Student: The target is a DUF952 domain-containing protein from Demequina, possibly just one domain of it: MTILHVTRRTDWEAGRDAGSYELSGRDLTLADEGFIHFSYPHQCAATAARIWPDQPADLVVLVVDEEKARGAGVEVVDEGSTELFPHLYGALLPAWVDDVLPATWVEGAFTW

The starting binder is an antibody Fv: VH: QVQLVQSGGGVVQPGRSLKLSCLASGYKSNSYDMNWVKQRPGRGLEWIGRIDMLDGATHYNQDFKDRFTISRDKSKNTLYLQMNSLRPEDTAVYYCARDQGYRKEDWGQGTLVTVSS VL: DIQMTQSPSTLSASVGDRVTITCKASENIKTRLSWYQQKPGKAPKLLIYGASKLQTGVPSRFSGSGSGTDFTLTISSLQPDDFATYYCGQRYSFTNTFGQGTKVEVK

Structure prediction before any mutation:
């Protein structure tokens, strides 16, 4: 199943270059949260609007096949209070990222 | 350094209202859930409900939904339980608890509410 | 709502005993079950999450097993600090539920 993570381009590039992406969400680390926040494709736009209401221009969408993470022994767990979202319980390795899509805001809608 | 500090308990007469507070500190994110849990003297744990601290969405145990309301103030990092039309069976310790995924939970110290004429 | 049934309700044991507590869910909850320890006057303490995973700082004499509907908490060699009430709780649905509790007391 494809899962998506929205982050700043520079934050992704730092994690890629280090061989390990360890941020969980906007200004949060994996260590702070215990997991990395992901979304399914149908959840991505609404989640981005909620987390990034200031609509910055430098966001990217990391496209991940959750089976690559699971194959390496890292849990992906569906959790949430009103809607279930995939949570990655470990660092994201660059090898698991199938694509990095630039994102834009079109009339307030997150587009990727 | 995560801490949940509860307040607002006490002795009240039947039919009155009471609002409990739970102050959260040491958390960097508001993307977590807060819960209220009731425990009557000598009895087990009973989940009252949950609020998503980010979007304010709530879920309730149906037994409490008509008299109890969960809310939060994001700017003060404070969770509330509004309890109306209190009855003697509402005498209990009330806990707030924080969920950050299924692996992390933090619990407040509990607040005693006594409903007595 | 998913009902959680614990057994036994009360258990008398001596230091050194193996203690087994069971929890049955009314529906398949996969492994989304937690075990809690509570001592008088204190908040519950998370012991085990995900049915079998020990929380940081919990002694290794505690273990959990099971999946689906049937779950077990085991204390391999009971210590004086382990006399307490134990709860299971499910976190699978949007409405949380607890078992009724198991009091482990001195024989």
């Amino acid at each position: 199943m494809t899962i998506l993570h929205v982050t700043r381009r520079t934050d992704w590039e730092a994690g890629r270059d280090a061989g390990s992406y360890e941020l969980s969400g906007r200004d949060l680390t994996l260590a702070d949260e215990g997991f990395i926040h992901f979304s399914y494709p149908h959840q991505c736009a609404a989640t981005a609007a909620r987390i990034w209401p200031d609509q910055p221009a430098d966001l990217v969408v990391l496209v991940v096949d959750e089976e690559k993470a699971r194959g390496a022994g890292v849990e992906v767990v569906d959790e949430g209070s009103t809607e279930l979202f995939p949570h990655l319980y470990g660092a994201l390795l660059p090898a698991w990222v199938d694509d990095v899509l630039p994102a834009t805001w079109v009339e307030g809608a997150f587009t990727w | 350094q995560v801490q949940l500090v509860q307040s607002g308990g006490g002795v009240v007469q039947p039919g009155r209202s009471l609002k409990l507070s739970c102050l959260a500190s040491g958390y960097k994110s508001n993307s977590y859930d807060m819960n209220w849990v009731k425990q009557r003297p000598g009895r087990g744990l009973e989940w009252i409900g949950r609020i998503d601290m980010l979007d304010g969405a709530t879920h309730y145990n149906q037994d409490f939904k008509d008299r109890f309301t969960i809310s939060r103030d994001k700017s003060k990092n404070t969770l509330y339980l509004q309890m109306n039309s209190l009855r003697p069976e509402d005498t209990a310790v009330y806990y707030c608890a924080r969920d950050q995924g299924y692996r992390k939970e933090d619990w407040g110290q509990g607040t005693l509410v006594t409903v007595s004429s | 709502d998913i009902q959680m049934t614990q057994s036994p309700s009360t258990l008398s044991a001596s230091v050194g005993d193996r203690v087994t507590i069971t929890c049955k869910a009314s529906e398949n909850i996969k492994t989304r079950l937690s075990w809690y320890q509570q001592k008088p006057g204190k908040a519950p303490k998370l012991l085990i999450y995900g049915a079998s995973k020990l929380q940081t700082g919990v002694p290794s004499r505690f273990s959990g097993s099971g999946s689906g509907t049937d779950f077990t908490l085991t204390i391999s060699s009971l210590q004086p600090d382990d006399f307490a009430t134990y709860y299971c709780g499910q976190r699978y649905s949007f409405t949380n539920t607890f078992g009724q509790g198991t009091k482990v007391e001195v024989k």

Where do they meet?

Tutor: Every structure and binding outcome here is computed, not measured. H: and L: mark the antibody's heavy and light chains, each numbered sequentially; unprefixed residues are the target's. The site combines an acid-rich stretch from E75 to L84 with Y89, L28, D32, E33, F35, H37, R50 and I51. Each variant is compared with the template, the best design so far.

Student: Should L:F94->E go into the affinity-maturation round?

Tutor: No; it is predicted to undermine binding. The CDR-L3 phenylalanine rests against S81, T82, E83 and L84, and the variant has no reliable pose. Glutamate probably sacrifices that broad packing while bringing negative charge near E83.

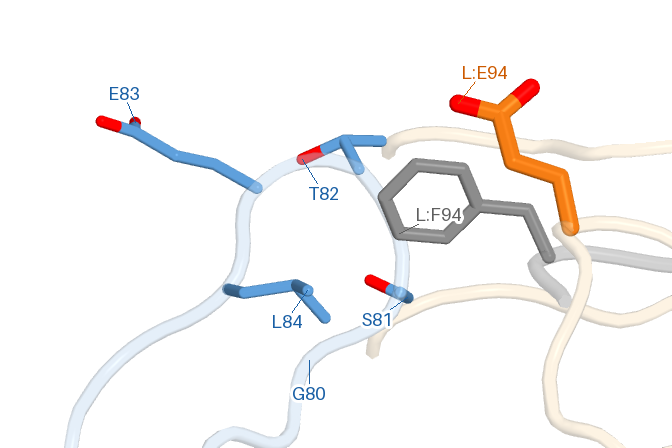
L:F94->E overlaid on the template's pose beside G80 to L84, with the old side chain gray, the new one orange and target residues blue. Each close-up shows one of several predicted models, with close polar atoms joined by dashes; a bond that most other predictions lack is treated as absent in the text.

Student: Should H:G101->N be avoided?

Tutor: Yes, predicted binding drops. This CDR-H3 glycine only grazes F35, E79 and Y89. Asparagine yields no dependable pose, perhaps because the loop needs glycine's small size or backbone freedom.

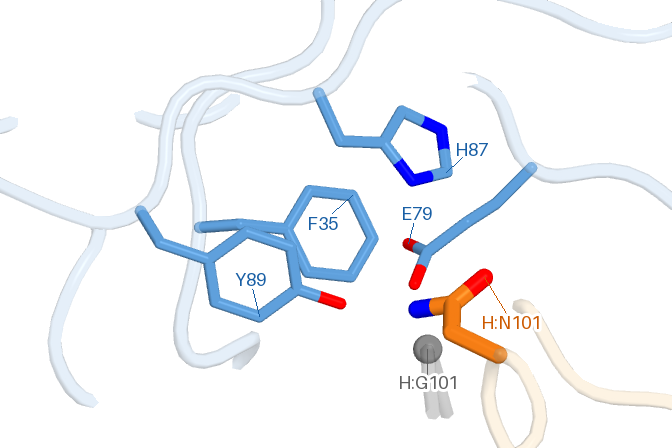
H:G101->N with F35, E79, H87 and Y89.

Student: Is binding preserved in the H:K28->Y + H:S29->V + H:S31->Q + L:F94->W variant?

Tutor: No, it is predicted to fall sharply, with no clear pose. In CDR-H1, H:K28 forms a salt bridge with D32, H:S29 lies against L28, and H:S31 brushes E33 and H37. Tyrosine cannot keep that bridge, and tryptophan may crowd L:F94's spot, but no single swap can be blamed.

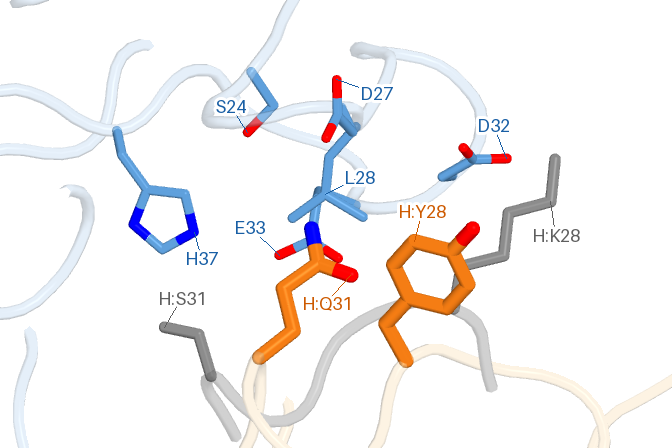
H:K28->Y and H:S31->Q overlaid on the template's pose near L28, D32, E33 and H37.

Student: True or false: H:Y102->F would cost the binder some binding.

Tutor: True, by prediction. This CDR-H3 tyrosine hydrogen-bonds to E75, packs against V77, E79 and Y89, and uses its backbone to bond with E79 and Y89. Phenylalanine keeps the ring, yet its pose is uncertain, suggesting that the hydroxyl's bond to E75 matters.

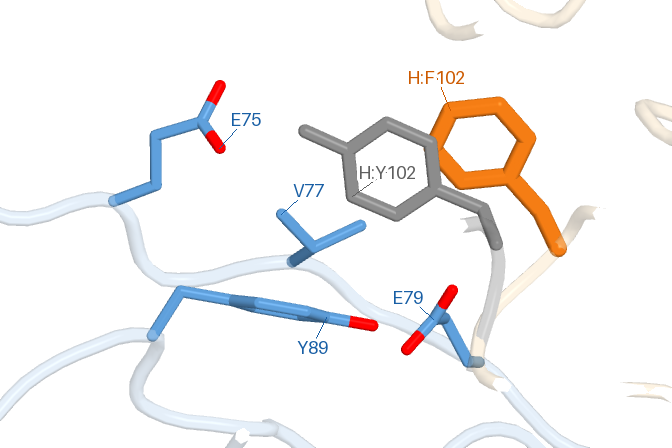
H:Y102->F overlaid on the template's pose with E75, V77, E79 and Y89.

Student: How does H:D33->L change binding?

Tutor: It boosts predicted binding and enters the template. The CDR-H1 aspartate hydrogen-bonds to S81, whereas leucine packs against it. H:D52 and H:H59 also lose their hydrogen bonds to S81. Nonpolar contact, and one less negative charge facing an acidic target, may outweigh those losses.

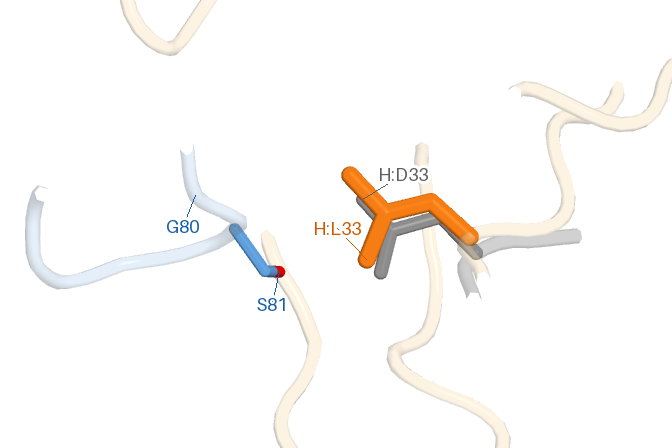
H:D33->L beside G80 and S81.

Student: Should H:R50->P + H:D55->Y + H:G101->I + L:R32->W go into affinity maturation?

Tutor: No; modelled binding falls steeply, and no pose is trustworthy. In the template, H:R50 bonds to the backbone of S81 and L:R32 to that of D78, while H:D55 skims the target's R50. Both arginines go, along with the glycine that already seems sensitive, so the causes cannot be separated.

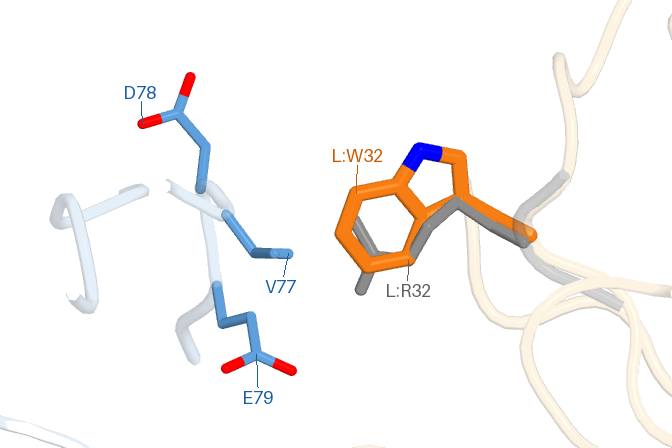
L:R32->W overlaid on the template's pose near V77, D78 and E79.

Student: Should H:R50->L alone be avoided?

Tutor: Yes, the predicted drop is large, and the pose is unresolved. Leucine's side chain cannot replace this CDR-H2 arginine's hydrogen bond to the S81 backbone. A long, positive donor appears to suit the position.

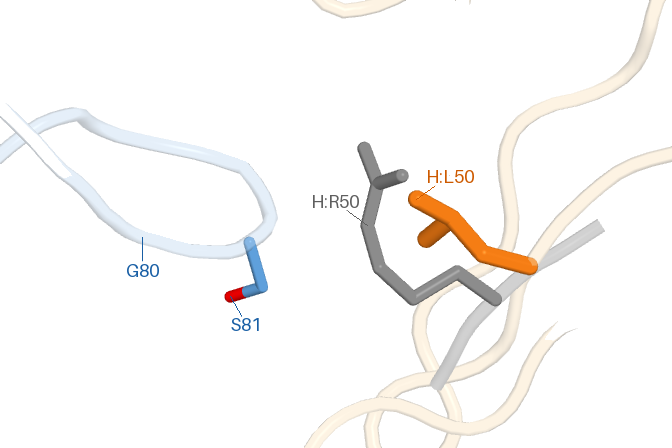
H:R50->L beside G80 and S81.

Student: Is binding preserved with H:Y102->H?

Tutor: No, it is greatly reduced in the prediction, with no settled pose. Like phenylalanine, histidine lacks the hydroxyl that reaches E75. Its smaller, more polar ring probably also packs less well against V77 and Y89.

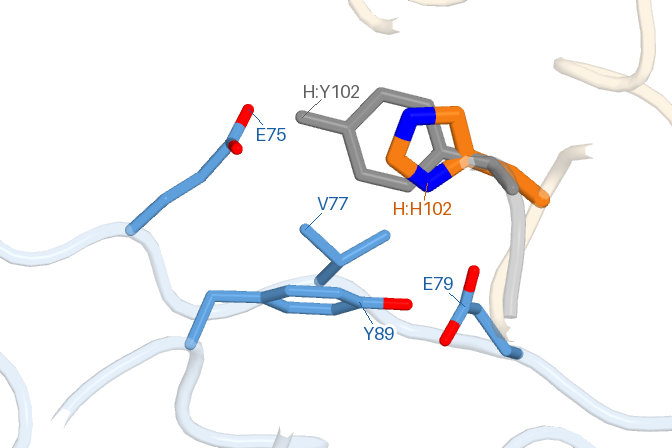
H:Y102->H with E75, V77, E79 and Y89.

Student: True or false: H:S31->F + H:L54->F + H:E105->T + L:T95->D would cost some binding.

Tutor: False; predicted binding improves, and all four join the template. Where H:S31 only brushes E33 and H37, phenylalanine packs against L28 and I51. In CDR-H2, H:F54 keeps leucine's contact with the target's R50 and adds I51. Elsewhere, the H:A57 backbone gains a bond to S81. The other two positions make no lasting target contact before or after. Covering a hydrophobic patch is a plausible explanation, though no swap is tested alone.

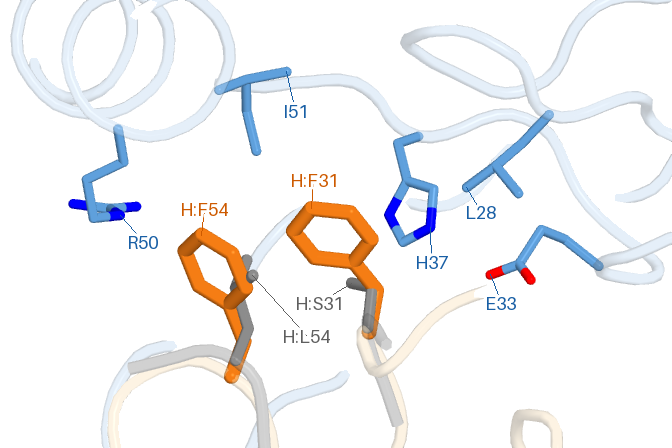
H:S31->F and H:L54->F with L28, E33, H37, R50 and I51.

Student: What does H:D52->W do to binding?

Tutor: It severely erodes predicted binding. The CDR-H2 aspartate now has only glancing contact with S81, yet tryptophan leaves no credible pose. There may be no room for so large a ring.

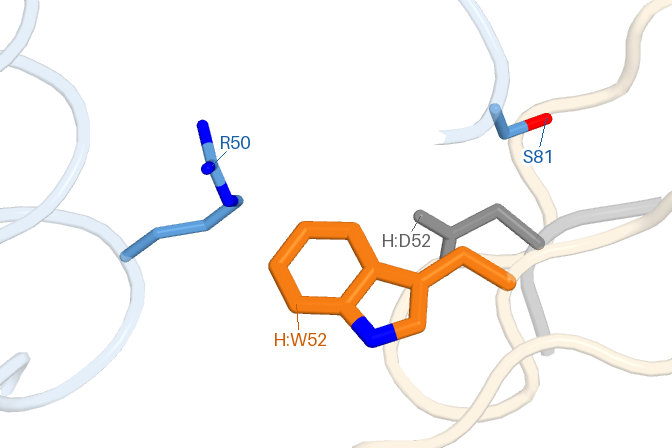
H:D52->W near the target's R50 and S81.

Student: Should H:T58->S go into affinity maturation?

Tutor: Yes; it is predicted to boost binding and is carried forward. Serine drops a methyl group in CDR-H2, but both residues merely graze S81 and T82, so the contacts don't explain the gain.

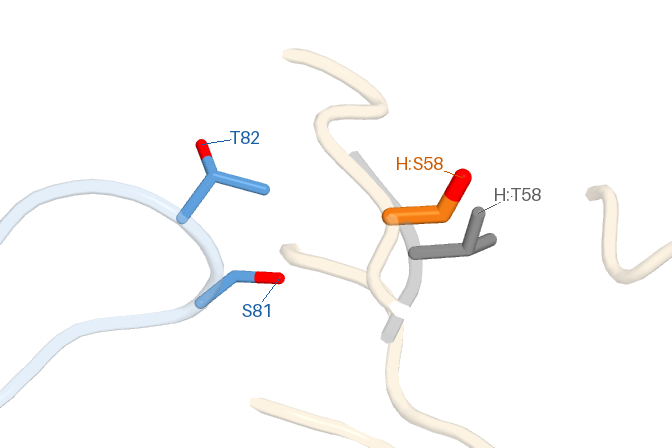
H:T58->S beside S81 and T82.

Student: Should H:S29->M be avoided?

Tutor: Yes, computed binding drops heavily. In the current template, this serine lies against L28 and hydrogen-bonds to E33. Methionine gives no reliable pose, plausibly because it is bulkier and lacks the hydroxyl.

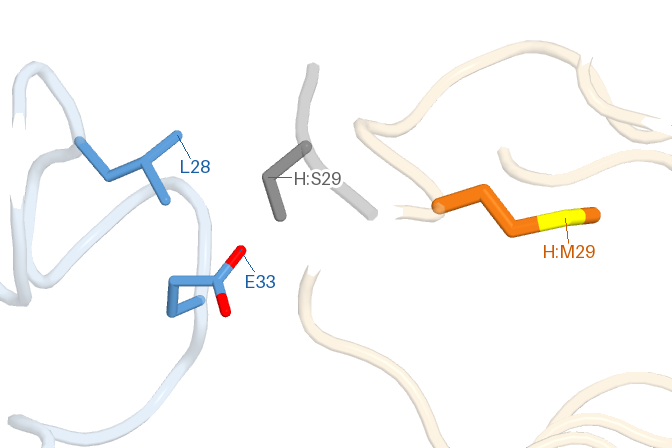
H:S29->M overlaid on the template's pose with L28 and E33.

Student: Is binding preserved with H:K28->R + H:L33->Y + H:R50->Y + H:S58->K?

Tutor: No, a large loss is predicted, and the pose is uncertain. Arginine could in principle keep the D32 bridge. The other swaps cluster around S81, which H:L33 and H:R50 pack against and H:S58 skims. Losing H:R50 fits the earlier leucine result, but added bulk could also contribute.

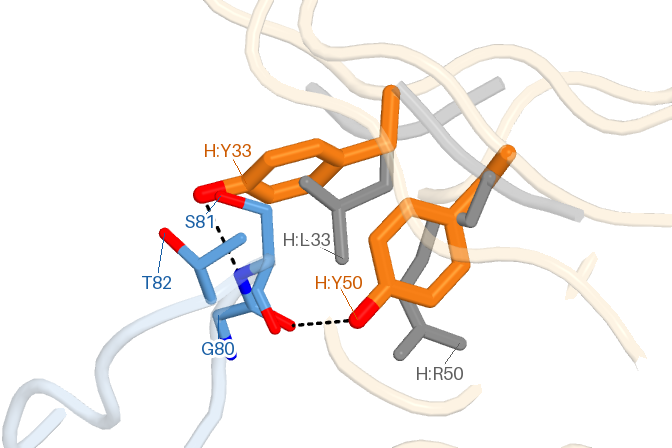
H:R50->Y and H:L33->Y near G80, S81 and T82.

Student: True or false: H:D99->E would cost some binding.

Tutor: False; it gains predicted binding and enters the template. Neither acid makes sustained target contact from this CDR-H3 position. Elsewhere, H:R50 adds a hydrogen bond to S81, H:Q100 gains one to E33, and H:H59 packs against T82. Meanwhile H:L33 loses contact with G80, H:A57 its S81 bond, and H:Q100 a bond to the D32 backbone. The longer side chain may act indirectly by shifting the loops.

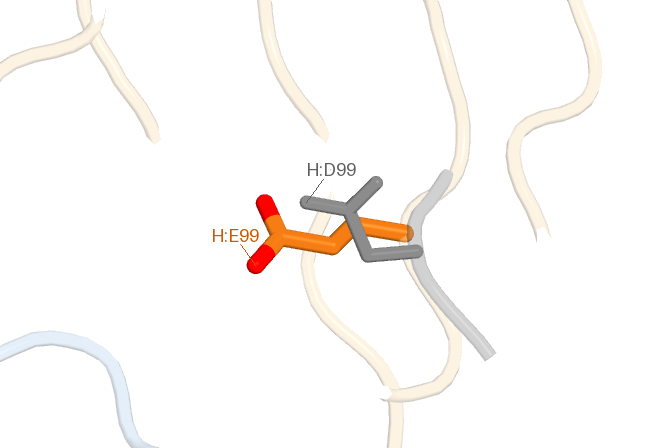
H:D99->E, with no target residue close enough to be drawn.

Student: How does L:K53->N change binding?

Tutor: It leaves predicted binding about as is, and the template keeps lysine. The CDR-L2 salt bridge to E75 disappears, and asparagine makes no steady contact. H:Y102 gains packing against E75, and H:Q100 against E33, which may compensate.

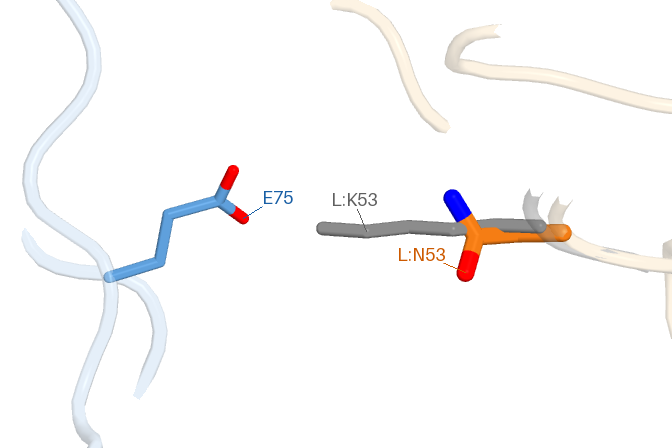
L:K53->N beside E75.

Student: Which design is best overall?

Tutor: The one carrying H:S31->F + H:D33->L + H:L54->F + H:T58->S + H:D99->E + H:E105->T + L:T95->D. It is predicted to bind far better than the start, with a confidently modelled interface: VH: QVQLVQSGGGVVQPGRSLKLSCLASGYKSNFYLMNWVKQRPGRGLEWIGRIDMFDGASHYNQDFKDRFTISRDKSKNTLYLQMNSLRPEDTAVYYCAREQGYRKTDWGQGTLVTVSS VL: DIQMTQSPSTLSASVGDRVTITCKASENIKTRLSWYQQKPGKAPKLLIYGASKLQTGVPSRFSGSGSGTDFTLTISSLQPDDFATYYCGQRYSFDNTFGQGTKVEVK

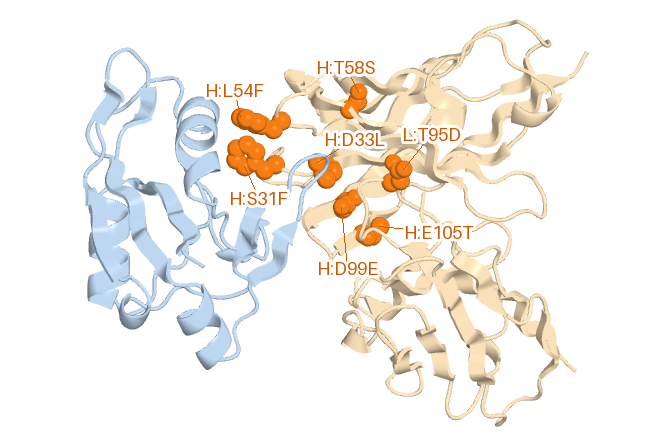
The final complex, with the target pale blue, the binder pale orange and side chains that differ from the start as orange spheres.

Student: So what does this target want from a binder?

Tutor: The predictions favor tyrosine at H:102, bonding to E75 and covering V77, E79 and Y89, with glycine beside it at H:101. Around S81 they favor arginine at H:50, nonpolar leucine at H:33 and phenylalanine at L:94. E33 takes hydrogen bonds from H:Q100 and the small H:S29. Phenylalanines at H:31 and H:54 appear to suit the patch formed by L28, R50 and I51, though their evidence is shared. Serine at H:58 and glutamate at H:99 are favored for less clear reasons.

H:K28 and H:R103 pair with D32 and E75, but neither is tested alone, and the L:K53 bridge seems dispensable. The predictions argue against an acid at L:94, extra bulk at H:29, H:52 or H:101, and replacing H:R50 or H:Y102.